Antibody variants against the PAZ domain of Piwi-like protein 2

The target is the PAZ domain of human Piwi-like protein 2. The site combines a short helix and the loop after it with neighboring strands and loops, presenting a mix of basic, polar and hydrophobic side chains.

Target sequence: CVLDVMHAIYQQNKEHFQDECTKLLVGNIVITRYNNRTYRIDDVDWNKTPKDSFTMSDGKEITFLEYYSKNYGITVKEEDQPLLIHRPSERQDNHGMLLKGEILLLPELSFMTG

Starting antibody Fv: VH: QVQLQESGPGLVKPSETLSLTCTVSGFSDSSYSSHWVRQAPGKGLEWLGVILPLGETNYNTPFTSRLTISVDTSKNQFSLKLSSVTAADTAVYYCARMGDSVLAHWGQGTLVTVSS VL: EIVLTQSPDFQSVTPKEKVTITCRASQSVDSYLHWYQQKPDQSPKLLIKHATESVSGIPSRFSGSGSGTDFTLTINSLEAEDAATYYCQQNFPLPLTFGQGTKLEIK

All structures and binding effects described here are computed, and none has been measured. Antibody residues are marked HC (heavy chain) or LC (light chain) and numbered sequentially along each chain, not by an antibody scheme. Each round mutates the best design so far, the incumbent, and is compared with it.

1. What happens when HC E56Y and LC P93W are made together? Prediction: The variant ranks far worse, and the starting design remains the incumbent. In CDR-H2, HC E56 forms a salt bridge with target R37 and a hydrogen bond with target H95, while LC P93 in CDR-L3 rests against target R33 and Y34. The variant cannot be placed reliably on the target. Lost charge or added bulk could be responsible, but neither mutation can be singled out.

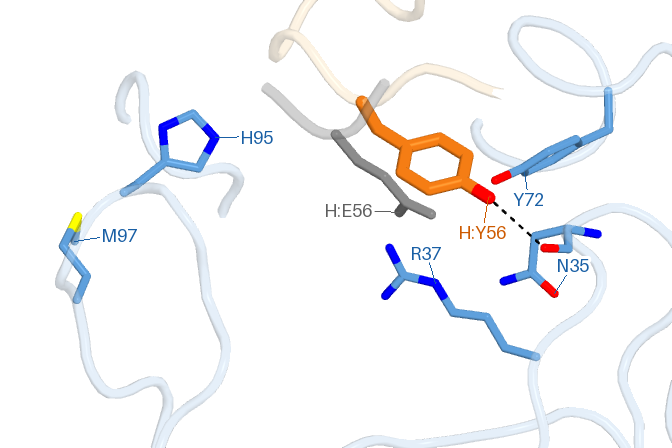
HC E56Y is shown with the old side chain in gray, the new one in orange, and target N35, R37, Y72, H95 and M97 in blue. Here and below, any dashes link polar atoms that lie close in one sampled model; the text counts only contacts that most of the models share.

2. How does the design fare with HC M98H and LC L94H? Prediction: It ranks slightly worse, so neither is kept. HC M98 in CDR-H3 lies against target K70, Y72 and G73; histidine retains the Y72 contact and hydrogen-bonds to the K70 backbone. LC H94 preserves the leucine's contacts with target Y34, N35 and N36 and adds Y72. Losses elsewhere, including a backbone hydrogen bond between HC S33 and target K70, may outweigh the gains.

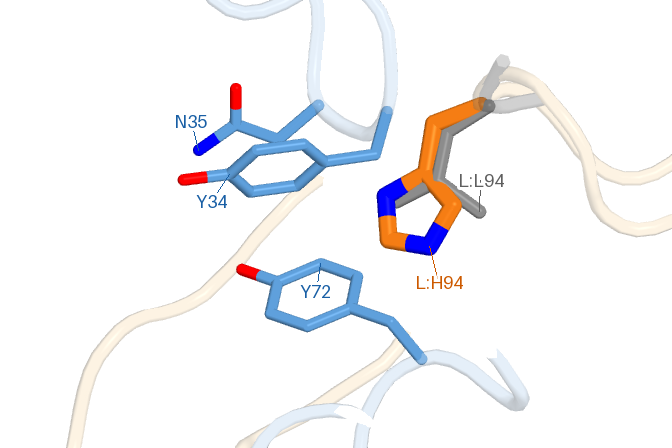
LC L94H is shown with target Y34, N35 and Y72.

3. What does HC T57L do in CDR-H2? Prediction: Binding is essentially unchanged, and the incumbent stays. The threonine only grazes target R37, while the leucine hydrogen-bonds to it through the backbone. That bond needs no particular side chain, which may be why the swap matters little.

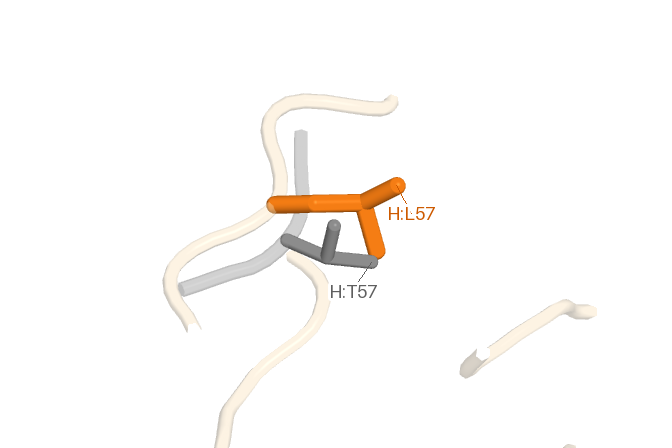
HC T57L is shown with no target residue near enough to draw.

4. What is the effect of HC S31K in CDR-H1? Prediction: The variant ranks about the same and is set aside. Serine hydrogen-bonds to target K70. Lysine reaches further, touching target M56 and I62 and bonding to the E61 backbone, but brings its positive charge close to K70. The new contacts and the repulsion plausibly cancel.

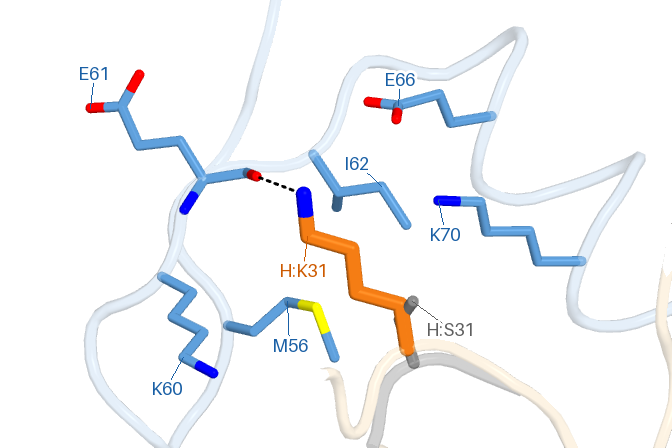
HC S31K is shown with target M56, K60, E61, I62, E66 and K70.

5. What if HC G55I adds a side chain to CDR-H2? Prediction: The ranking hardly moves, and glycine stays. Neither residue makes a lasting contact with the target, so the added hydrophobic group seems to have little to work with.

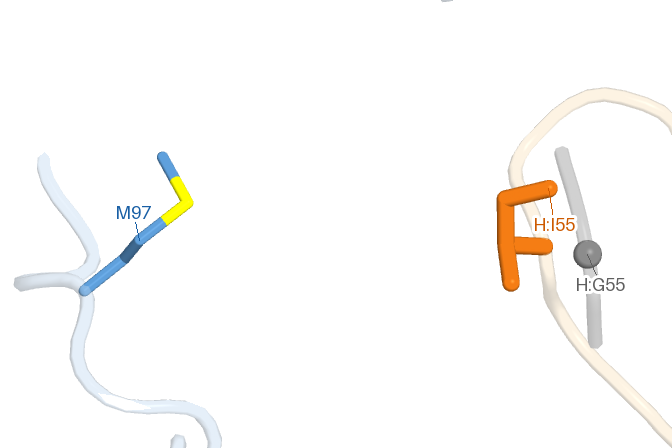
HC G55I is shown with target M97.

6. What comes of pairing HC S101Q with LC F92Y? Prediction: The pair is predicted to stabilize the complex, and both mutations enter the incumbent. In CDR-H3, glutamine keeps the serine's hydrogen bond to target S69 and its contact with G73, and is long enough to bond to T75 too. In CDR-L3, tyrosine covers target R33, Y34 and I74 just as phenylalanine does. The extra hydrogen bond is a plausible cause, though this round cannot divide the credit.

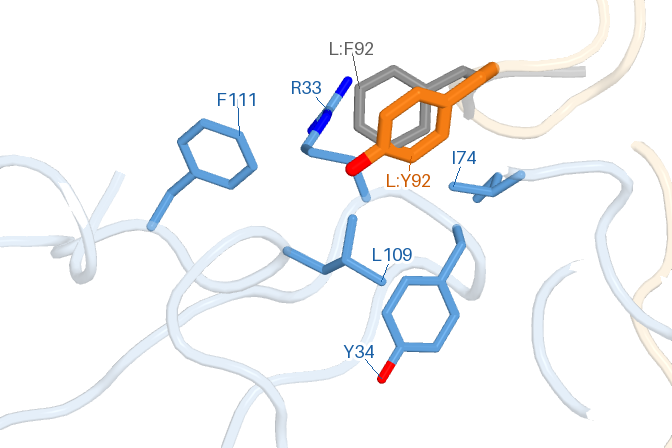
LC F92Y is shown with target R33, Y34, I74, L109 and F111.

7. How does the complex respond to LC P93G? Prediction: Binding is expected to weaken, so proline is retained. Its ring sits against target R33, whereas glycine only brushes target R33 and Y34. Glycine also frees a backbone that proline restrains, so CDR-L3 probably loses both contact surface and rigidity.

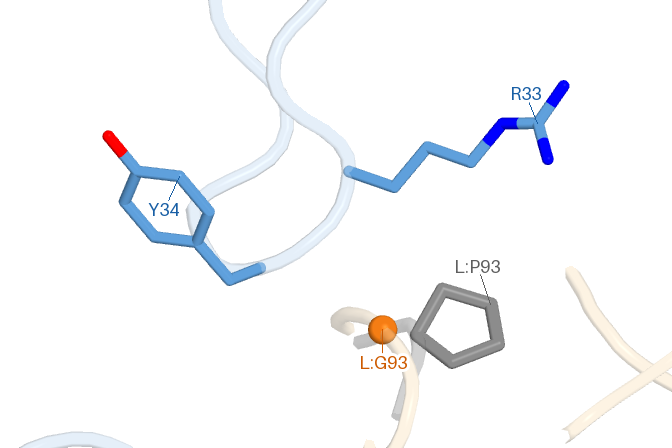
LC P93G is shown with target R33 and Y34.

8. Where does HC Q101L leave the design? Prediction: It ranks worse, and the incumbent keeps glutamine. Leucine still touches target S69 and G73 but cannot make the side-chain hydrogen bonds to S69 and T75. As this is the only mutation, it suggests that the polar amide contributes more than bulk alone can.

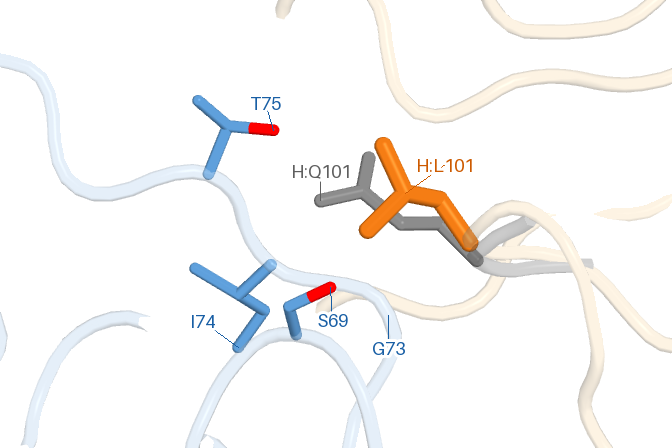
HC Q101L is shown with target S69, G73, I74 and T75.

9. What follows from LC Y92M? Prediction: Modelled binding is about level, and tyrosine stays. Methionine gives up the contact with target R33 but still lies against Y34 and I74. Hydrophobic cover of those two residues appears sufficient, with or without an aromatic ring.

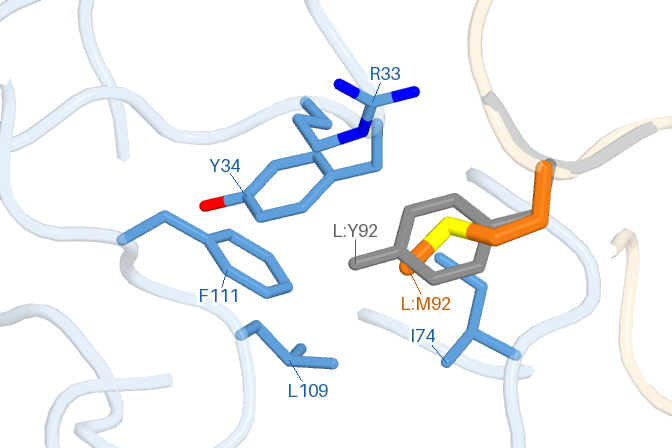
LC Y92M is shown with target R33, Y34, I74, L109 and F111.

10. What if HC S31K is combined with HC L52D? Prediction: The pair ranks about the same as the incumbent and is not carried forward. Serine now barely meets the target; lysine reaches target M56 and I62 and forms a salt bridge with E66, but again sits near the positive K70. In CDR-H2, aspartate trades the leucine's contact with target Y72 for hydrogen bonds to Y67 and N71. The cost of stripping water from charged groups may offset these bonds, though the two effects are not separated.

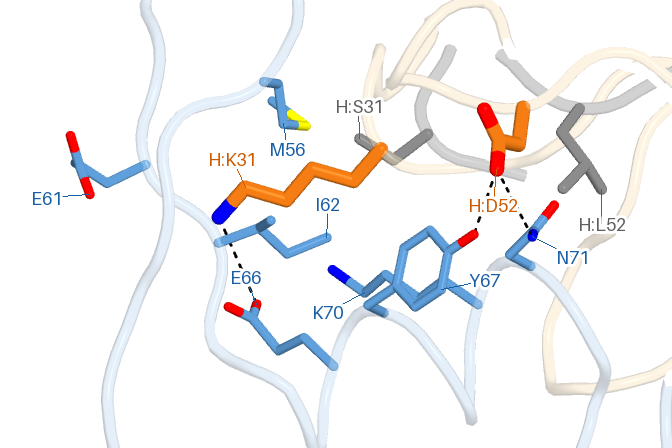
HC S31K and HC L52D are shown with target M56, I62, E66, Y67, K70 and N71.

11. What does LC Y32Q do in CDR-L1? Prediction: It is predicted to destabilize the complex greatly, and the incumbent stands. Tyrosine presses against target I74 and hydrogen-bonds to the T75 backbone. The glutamine variant yields no trustworthy bound arrangement, so its contacts are unknown. A reasonable inference is that a polar amide covers I74 poorly.

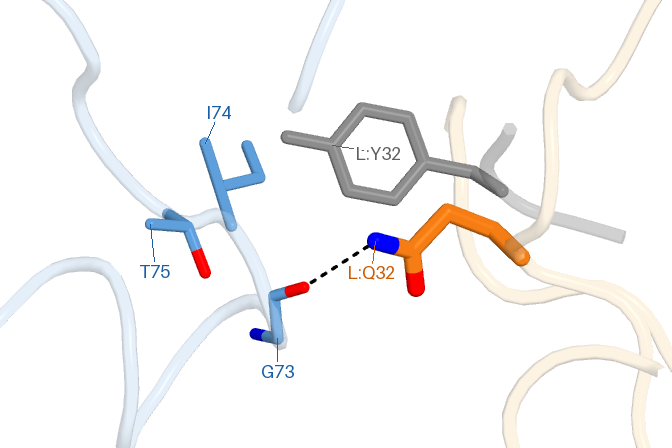
LC Y32Q is shown with target G73, I74 and T75.

12. How does LC Y32M fare at the same position? Prediction: It ranks about level with the incumbent, which keeps tyrosine. Methionine loses the hydrogen bond to target T75 but maintains contact with I74. Taken with round 11, this suggests that nonpolar surface against I74 matters more than the hydrogen bond.

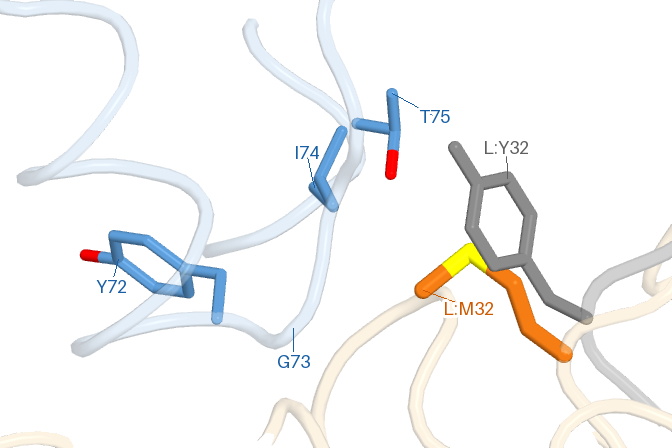
LC Y32M is shown with target Y72, G73, I74 and T75.

13. What is the effect of HC N58D in CDR-H2? Prediction: Computed binding is improved, and the variant becomes the incumbent. Asparagine rests against target N35, whereas aspartate forms a salt bridge with target R37. The two side chains are nearly the same size, so the gain probably comes from placing a negative charge by the arginine.

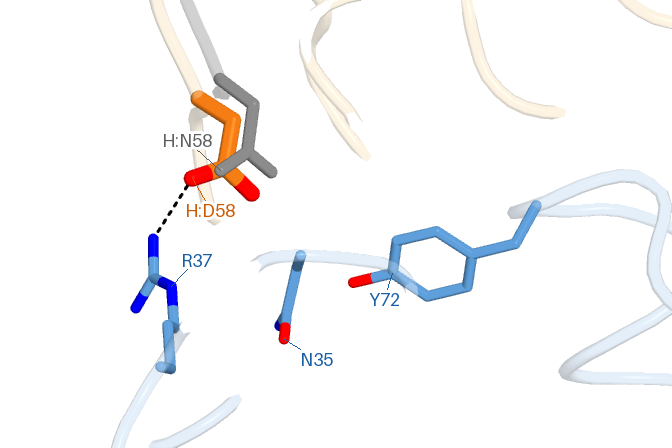
HC N58D is shown with target N35, R37 and Y72.

14. What happens when LC D30E lengthens an acidic side chain in CDR-L1? Prediction: The ranking is about the same, and aspartate stays. In the incumbent it has no persistent target contact, while glutamate forms salt bridges with target R33 and K77. The contacts do not explain the flat result, although salt bridges exposed to water often add little.

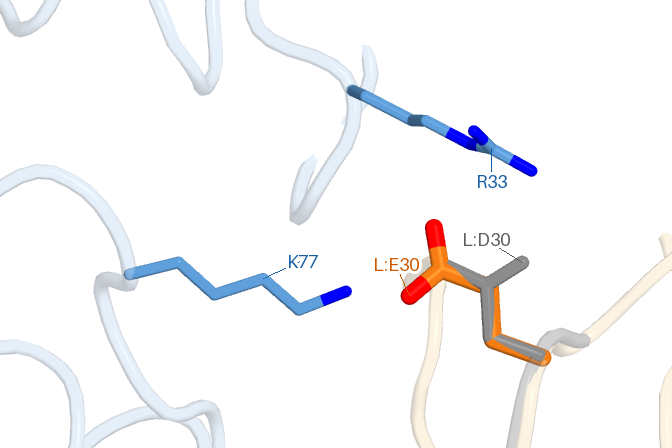
LC D30E is shown with target R33 and K77.

15. How does the design fare with HC P53A in CDR-H2? Prediction: It ranks better and takes over as the incumbent. Proline lies against target M56 and N71; alanine instead makes a backbone hydrogen bond to N71. Next door, HC L54 leaves target S57 and gains contacts with F54 and Y67. Removing the ring frees a backbone NH and may let the loop settle against these aromatic residues.

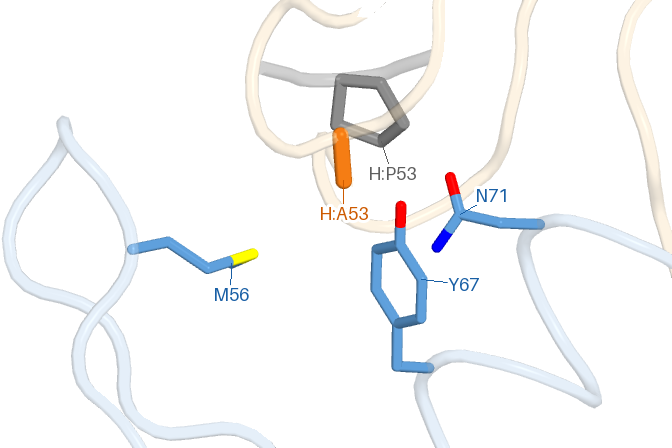
HC P53A is shown with target M56, Y67 and N71.

The best design of the series is the round 15 variant, which carries HC P53A, HC N58D, HC S101Q and LC F92Y. It ranks far better than the start, and its interface is predicted with confidence.

Final antibody Fv: VH: QVQLQESGPGLVKPSETLSLTCTVSGFSDSSYSSHWVRQAPGKGLEWLGVILALGETDYNTPFTSRLTISVDTSKNQFSLKLSSVTAADTAVYYCARMGDQVLAHWGQGTLVTVSS VL: EIVLTQSPDFQSVTPKEKVTITCRASQSVDSYLHWYQQKPDQSPKLLIKHATESVSGIPSRFSGSGSGTDFTLTINSLEAEDAATYYCQQNYPLPLTFGQGTKLEIK

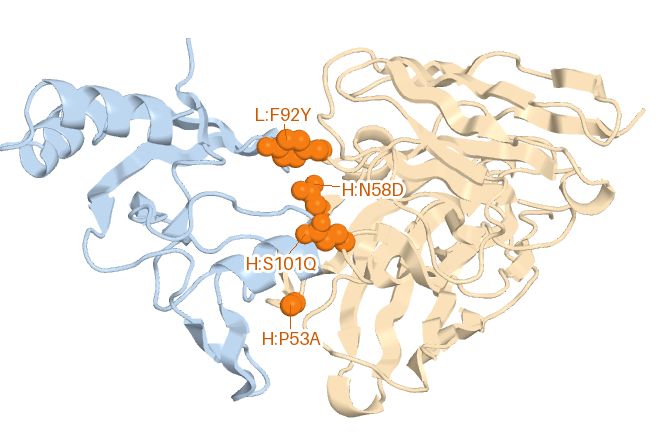
The whole final complex is shown with the target in pale blue, the antibody in pale orange, and the side chains that differ from the start as orange spheres.

What does this target want from a binder? The predictions favor a close hold on the helix and loop from target S69 to T75. In the final model, HC D29 pairs with target K70, HC S33 bonds to target K70 and N71, and LC N91 bonds to the backbone of target Y72 and G73, though no round tests these three positions. At HC 101, glutamine bridging target S69 and T75 is favored over leucine. In CDR-H2, the predictions prefer alanine to proline at HC 53, and aspartate at HC 58 facing target R37.

On the light chain, they favor side chains with substantial nonpolar surface: tyrosine or methionine at LC 32 against target I74, either of those at LC 92 against target Y34 and I74, and proline at LC 93. They argue against glutamine at LC 32, glycine at LC 93, the pair HC E56Y and LC P93W and, more mildly, the pair HC M98H and LC L94H. Larger hydrophobic residues at HC 55 or HC 57, lysine at HC 31 and glutamate at LC 30 bring no predicted gain, even where they add contacts.